The target is the UPF0235 protein NSJP_0417 from Nitrospira.

Target sequence: MTTSLLCDGKDGTVLTIHLQPKSSRTAWVGKRGDALKVRVAAAPVDGEANDALIAFLAGEFDVAARAISIESGFTGRRKRLLIRGVSARQLEARLSRYGWW

Starting antibody Fv, with heavy (HC) and light (LC) chains each numbered sequentially: VH: EVQLQESGPSLVKPSQTLSLTCSVTGDSITSGEWSWIRKFPGNKLEYMGYINYSGSTDYHPSLKSRISITRDTSKNQYYLQLNSVTTEDTATYYCARGDLPYWGQGTSVTVSS VL: DIVLTQSPATLSVTPGDSVSLSCRASQSVSMFLHWYQQKSHESPRLLIKYAKTRESGIPSRFSGSGSGTDFTLSINSVETEDFGMYFCQQSKSDPWTFGGGTKLEIK

All structures and outcomes here come from computation, and no affinity has been measured.

The first round tries HC Y53T + HC Y102F. HC Tyr53, in CDR-H2, lies against target Arg84 and Gly85, while HC Tyr102, in CDR-H3, rests on target Asp62. If these edits were made, predicted binding would be severely compromised. No reliable pose emerges, and the starting design remains the baseline. Threonine may be too short to replace the ring, but the loss of the hydroxyl at HC 102 could also contribute.

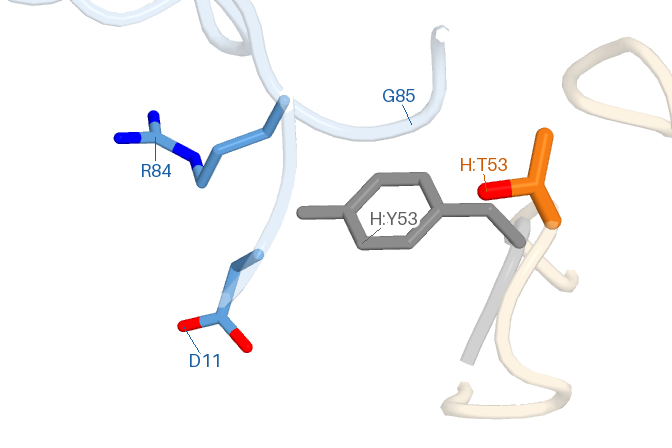
HC Y53T is shown with target Asp11, Arg84 and Gly85, the old side chain in gray, the new in orange and the target's residues in blue. The close-ups each come from a single predicted structure, whose polar contacts are dashed; the text goes by what most predictions agree on, which may be fewer bonds.

HC E33L + HC Y50I replaces two residues that lie against target Arg66: HC Glu33 (CDR-H1) forms a salt bridge with it, and HC Tyr50 (CDR-H2) a hydrogen bond. The pair is predicted to be highly unfavorable for binding. The binder cannot be placed with confidence, plausibly because two aliphatic side chains offer the arginine neither a countercharge nor a hydrogen-bond acceptor.

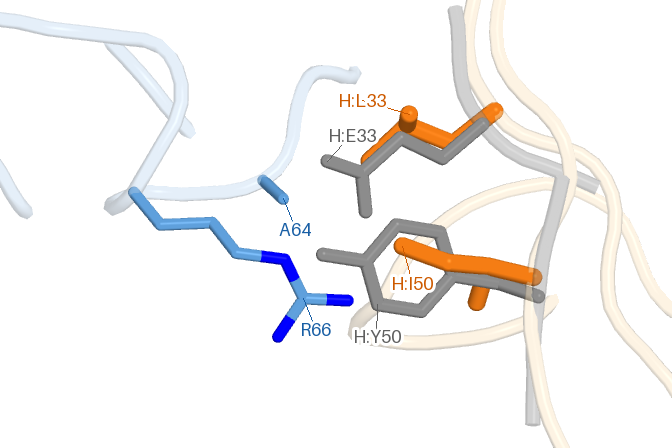
HC E33L + HC Y50I is laid onto the earlier design's pose, beside target Ala64 and Arg66.

LC W96Y alters a CDR-L3 tryptophan that contacts target Ala64 and Arg66. Introducing it increases the binder's predicted affinity, and the variant becomes the baseline. Tyrosine keeps a ring against Arg66 and adds a hydrogen bond to it, which probably explains the gain. The improvement comes even though HC Gly32 loses its backbone hydrogen bond with target Gly85 and LC Phe32 loses contact with target Ala55.

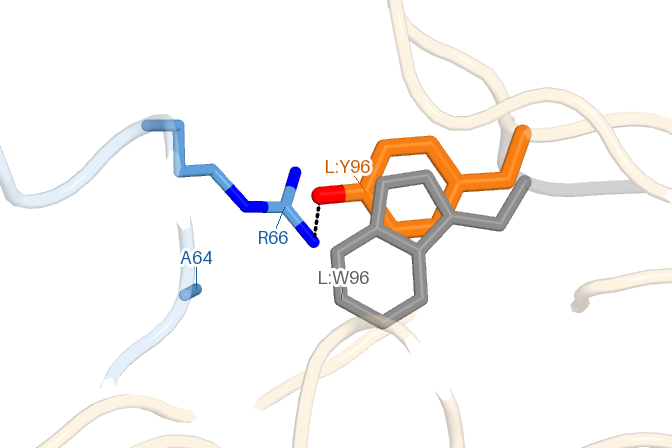
LC W96Y is shown with target Ala64 and Arg66.

HC S54N + HC P101K changes positions in CDR-H2 and CDR-H3 that have no lasting contact with the target. Introducing the pair is expected to raise binding, and both edits are carried forward. Neither new residue engages the target, so any effect is presumably indirect, perhaps through loop shape. HC Gly32 regains its bond with target Gly85, and HC Tyr53 reaches target Asp11. Conversely, HC Tyr50 loses its hydrogen bond to target Arg66, HC Glu33 and HC Asp99 leave target Ala64, and HC Asp99 now sits near the like-charged target Asp62. These mixed shifts do not clearly explain the gain.

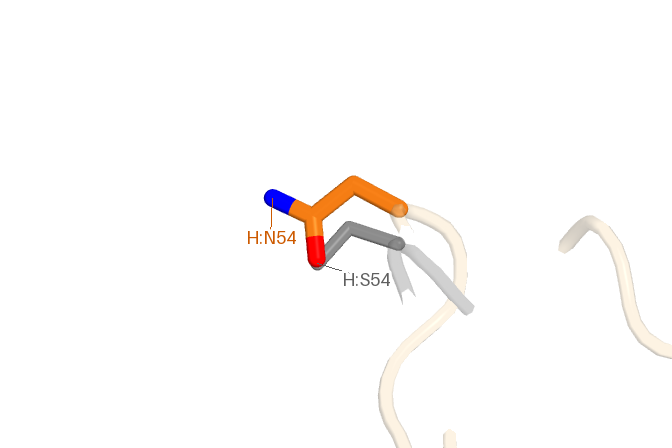
HC S54N is shown, with no target residue near enough to be drawn.

LC S30E + LC F32H falls in CDR-L1, where LC Ser30 hydrogen-bonds to target Asp51 and LC Phe32 covers target Asp51, Ile54, Ala55 and Ala65. The variant behaves in the prediction as a badly compromised binder, with no dependable pose. Glutamate could repel Asp51, and histidine may be too polar for the patch beside it, but this round cannot separate the two.

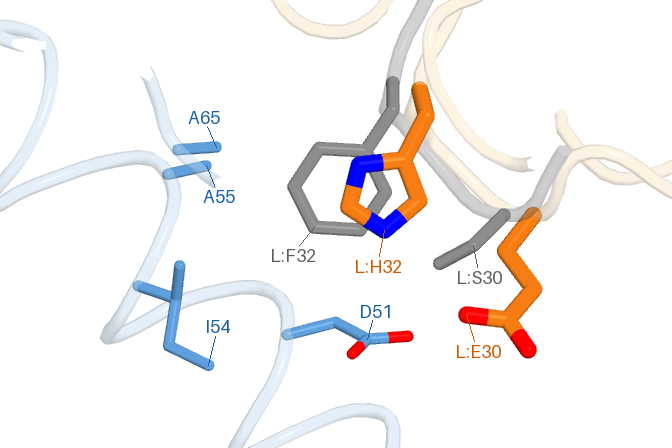
LC S30E + LC F32H is laid onto the earlier design's pose, with target Asp51, Ile54, Ala55 and Ala65.

LC F32Y adds a hydroxyl to the ring covering that same helical patch. Carrying it, the binder is impaired in predicted binding relative to the baseline. Tyrosine gains a hydrogen bond to target Asp51 and still touches Asp51 and Ala65, but leaves Ile54 and Ala55. The new polar bond apparently does not repay the lost hydrophobic contact.

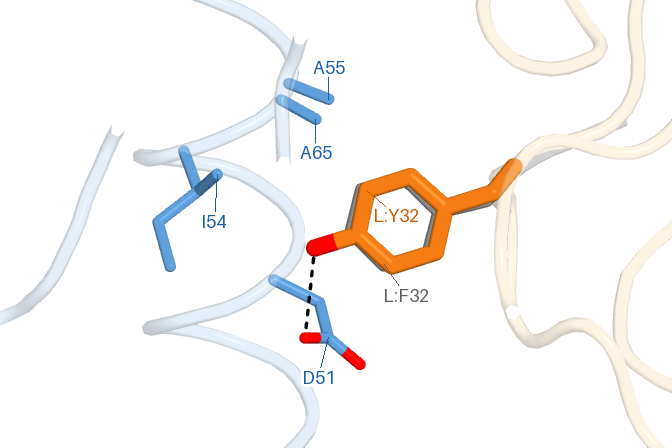
LC F32Y is shown with target Asp51, Ile54, Ala55 and Ala65.

HC S31Y + LC M31K replaces a CDR-H1 serine hydrogen-bonded to target Gln90 and a CDR-L1 methionine lying on target Asp51, Ala52 and Ala55. If these edits were made, computed binding would be essentially untouched, so the baseline stands. HC Tyr31 spreads over target Val63, Val86, Gln90 and Arg94, and hydrogen-bonds to Arg94 and the backbone of Phe61. LC Lys31 keeps the methionine's contacts. Either the added contacts are worth little or the two edits offset each other.

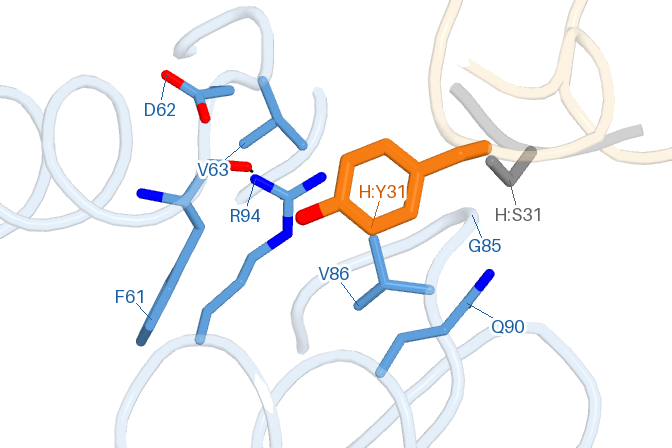
HC S31Y is shown among target Phe61, Asp62, Val63, Gly85, Val86, Gln90 and Arg94.

HC Y53K + LC K92N removes the ring spanning target Asp11, Arg84 and Gly85, along with a CDR-L3 lysine that only grazes target Asp51. The combination is computed to be strongly unfavorable for binding. HC Lys53 touches Asp11 and Gly85 and hydrogen-bonds to the Asp11 backbone, but loses Arg84, while LC Asn92 makes no stable contact. A positive charge probably suits the neighborhood of Arg84 poorly, although removing one near Asp51 may also cost something.

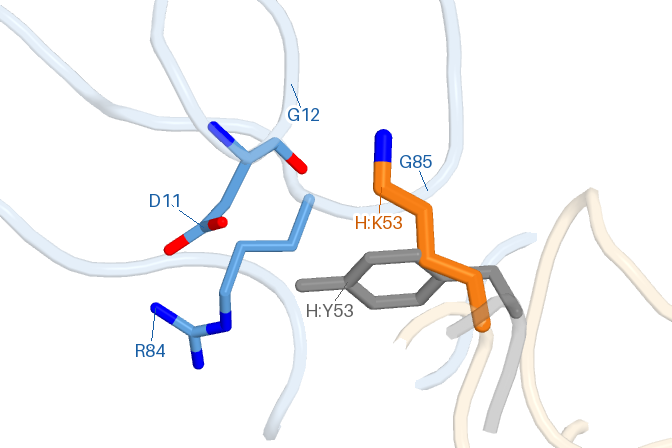
HC Y53K is shown with target Asp11, Gly12, Arg84 and Gly85.

LC F32H now appears alone, replacing the phenylalanine on target Asp51, Ile54, Ala55 and Ala65. Introducing it sharply decreases predicted affinity, and no credible pose is found. This edit is therefore enough to reproduce the earlier collapse, leaving the effect of LC S30E unknown. Together with the tyrosine result, it suggests that this patch prefers a wholly nonpolar ring.

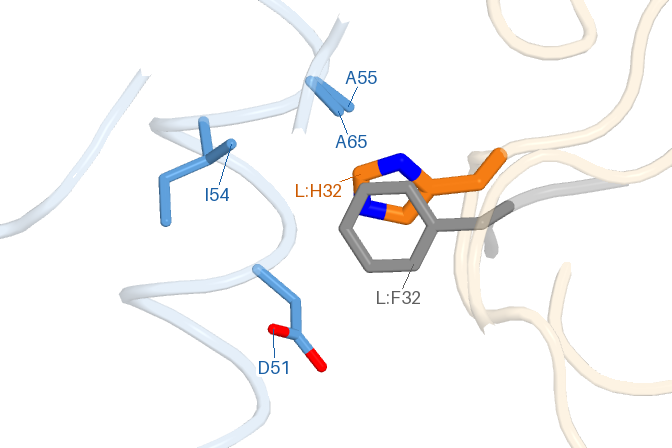
LC F32H is shown with target Asp51, Ile54, Ala55 and Ala65.

HC Y50K + LC D94E returns to target Arg66, against which HC Tyr50 rests and with which LC Asp94, in CDR-L3, forms a salt bridge. Introducing the pair is expected to lower binding. LC Glu94 preserves the bridge, whereas HC Lys50 brings a positive charge up against the arginine, and HC Tyr53 slips off target Asp11. Repulsion is the likelier cause, though the lysine is not tested alone.

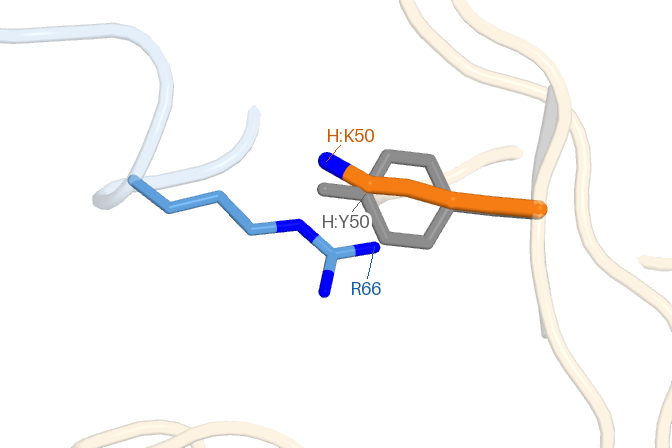
HC Y50K is shown with target Arg66.

HC E33W + HC Y53N replaces the glutamate paired with target Arg66 and the tyrosine on target Asp11, Arg84 and Gly85. The variant is modelled as a compromised binder, and its pose shifts. HC Trp33 lies along target Asp62, Val63 and Ala64, while HC Asn53 touches Val86 and hydrogen-bonds to Gln90 and the Asp62 backbone. Nearby HC residues find new contacts too, but these seemingly cannot replace the salt bridge, the tyrosine's packing, and the lost hydrogen bonds from HC Gly32 to target Gly85 and HC Tyr47 to target Arg66.

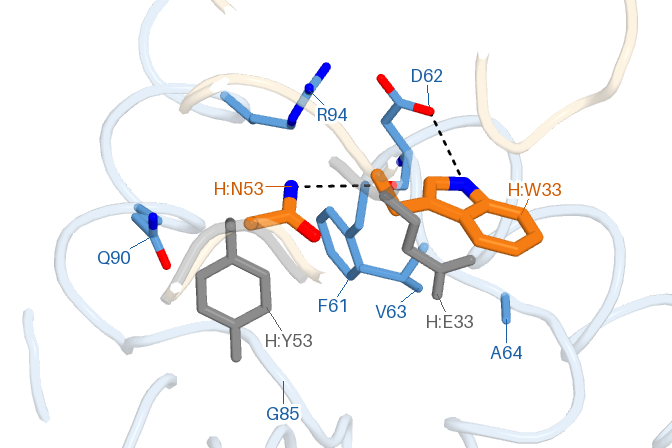
HC E33W + HC Y53N is shown with the old binder laid onto the new pose, near target Phe61, Asp62, Val63, Ala64, Gly85, Gln90 and Arg94.

HC D99N + LC K49E alters the CDR-H3 aspartate close to target Asp62 and a framework lysine that just brushes target Gly59. Carrying both, the binder is improved in predicted binding and becomes the new baseline. HC Asn99 hydrogen-bonds to Asp62 and settles against target Val63 and Ala64, while LC Glu49 remains marginal. An amide of similar size plausibly turns repulsion into attraction, although neither edit is isolated.

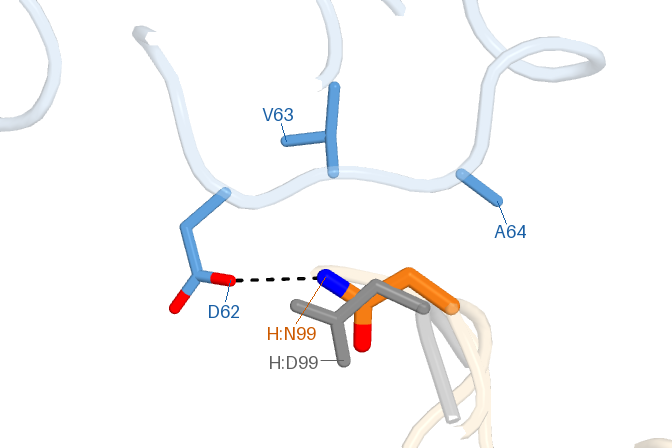
HC D99N is shown with target Asp62, Val63 and Ala64.

HC Y102H replaces a tyrosine that, in this baseline, hydrogen-bonds to target Asp62. If the edit were made, predicted binding would stay about the same, and it is not kept. Histidine hardly reaches Asp62, so the bond appears dispensable, perhaps because HC Arg97 and HC Asn99 already engage that residue.

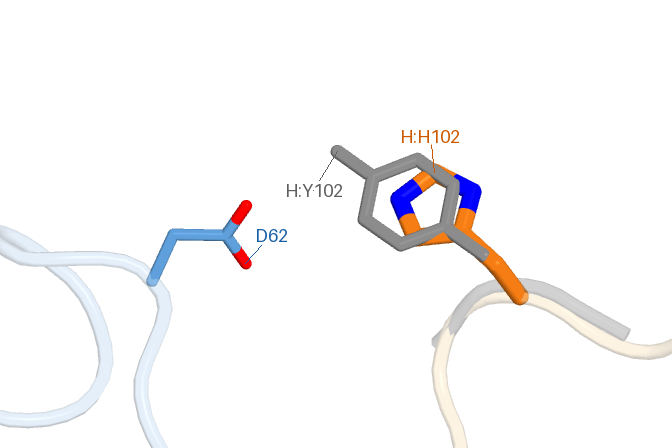
HC Y102H is shown with target Asp62.

HC Y53L changes the ring that lies on target Asp11, Arg84 and Gly85 and now also hydrogen-bonds to Asp11. The edit is predicted to be unfavorable for binding. Leucine retains Arg84 and Gly85 but loses Asp11 entirely. Tyrosine's advantage seems to lie in spanning all three, which neither leucine nor the earlier lysine achieves.

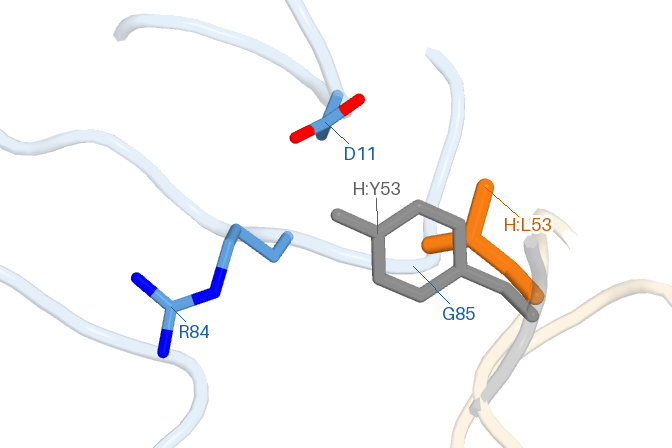
HC Y53L is shown with target Asp11, Arg84 and Gly85.

HC G98A + LC Y50R replaces a CDR-H3 glycine that skims target Ala64 and Arg66, and a CDR-L2 tyrosine covering target Ala55, Ala58 and Ala65. Introducing the pair greatly decreases computed affinity. HC Ala98 scarcely touches Ala64, and LC Arg50 keeps only Ala55. A new salt bridge from LC Lys92 to target Asp51 accompanies the loss of HC Tyr47's bond to target Arg66. A charged side chain probably covers the alanines poorly, though the methyl added at HC 98 may share the blame.

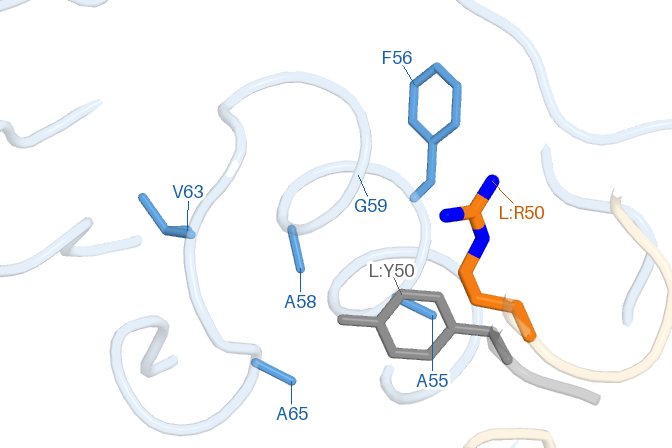
LC Y50R is shown with target Ala55, Phe56, Ala58, Gly59, Val63 and Ala65.

HC E33K + LC Y50M reverses the charge paired with target Arg66 and removes the ring from the same three alanines. Introducing these edits is expected to lower binding drastically. No trustworthy pose remains. Lysine would be likely to repel Arg66, and methionine may lack the flat face that suits this shallow surface, so either could be responsible.

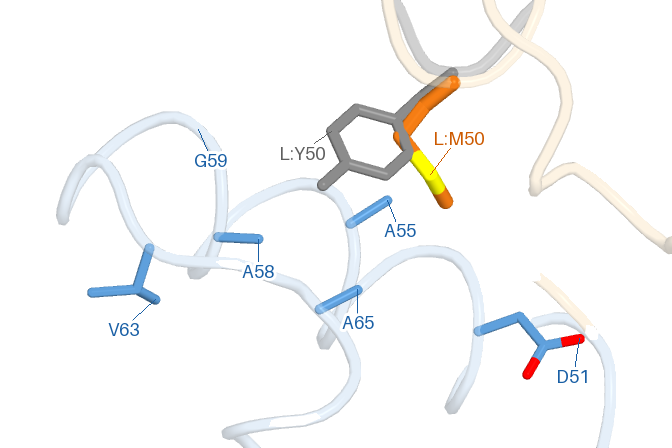
LC Y50M is laid onto the earlier design's pose, with target Asp51, Ala55, Ala58, Gly59, Val63 and Ala65.

HC G98L + LC S30K enlarges the glycine beside target Ala64 and Arg66 and the serine bonded to target Asp51. The variant is predicted to be a much poorer binder. HC Leu98 contacts target Asp62, Val63 and Ala64, and LC Lys30 forms a salt bridge with Asp51. Elsewhere, however, HC Ser31 loses target Gln90, LC Phe32 loses Ile54, and LC Tyr50 loses Ala65. The added bulk may hold the two surfaces apart.

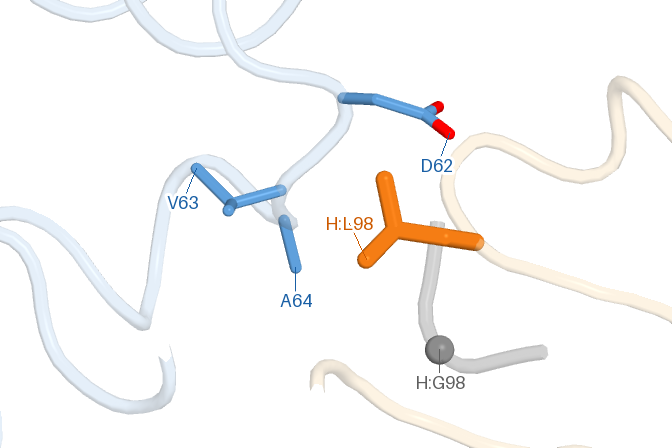
HC G98L is shown with target Asp62, Val63 and Ala64.

HC G98V + LC M31R changes that glycine again, along with the methionine on target Asp51, Ala52 and Ala55. Carrying this pair, the binder is weaker than the baseline in predicted binding. HC Val98 meets target Val63 and Ala64, and LC Arg31 keeps only the two alanines. HC Asn99 gains a bond to the Val63 backbone, but hydrogen bonds to target Gln90, Gly85 and Arg66 disappear. Every variant that enlarges HC Gly98 fares worse, which suggests a tight space, although each carries a second edit.

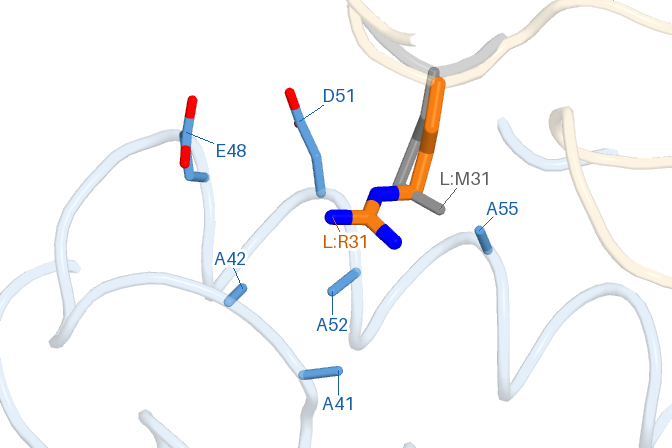
LC M31R is shown with target Ala41, Ala42, Glu48, Asp51, Ala52 and Ala55.

The best design overall carries LC W96Y + HC S54N + HC P101K + HC D99N + LC K49E. Its interface is modelled with confidence, and its predicted binding is far better than that of the starting design.

Final sequence: VH: EVQLQESGPSLVKPSQTLSLTCSVTGDSITSGEWSWIRKFPGNKLEYMGYINYNGSTDYHPSLKSRISITRDTSKNQYYLQLNSVTTEDTATYYCARGNLKYWGQGTSVTVSS VL: DIVLTQSPATLSVTPGDSVSLSCRASQSVSMFLHWYQQKSHESPRLLIEYAKTRESGIPSRFSGSGSGTDFTLSINSVETEDFGMYFCQQSKSDPYTFGGGTKLEIK

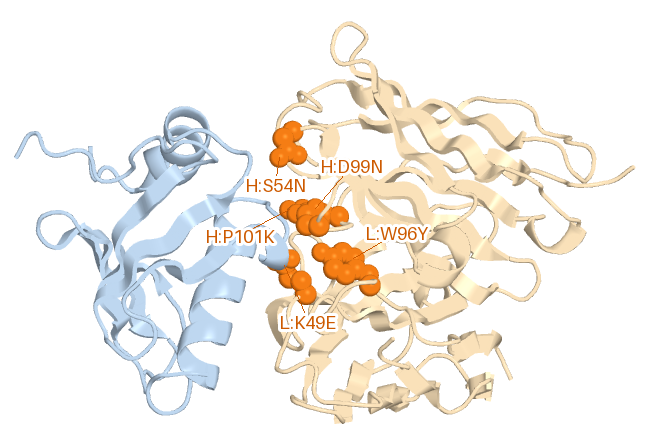
The whole final complex is shown with the target in pale blue, the binder in pale orange and the side chains that differ from the start as orange spheres.

The predictions favor a binder that surrounds target Arg66 with acids and tyrosines: salt bridges from HC Glu33 and LC Asp94, hydrogen bonds from HC Tyr47 and LC Tyr96, and packing from HC Tyr50. On the target's alanine-rich helical face, they favor the nonpolar ring of LC Phe32 and the broad ring of LC Tyr50, with LC Met31 alongside and LC Ser30 bonded to Asp51. Target Asp62 is best met by a positive charge and a neutral donor, HC Arg97 and HC Asn99, while HC 102 tolerates histidine. At the other edge, HC Tyr53 spans target Asp11, Arg84 and Gly85, beside hydrogen bonds from HC Ser31 and HC Gly32 to target Gln90 and Gly85.

The clearest things to avoid, resting on single edits, are a more polar ring at LC 32 and leucine in place of HC Tyr53. Paired edits also argue against positive or purely aliphatic side chains at HC 33 and HC 50, an acid facing target Asp62, loss of the ring at LC 50, and any side chain at HC 98. In these predictions, a new contact is seldom worth the displacement of those already in place.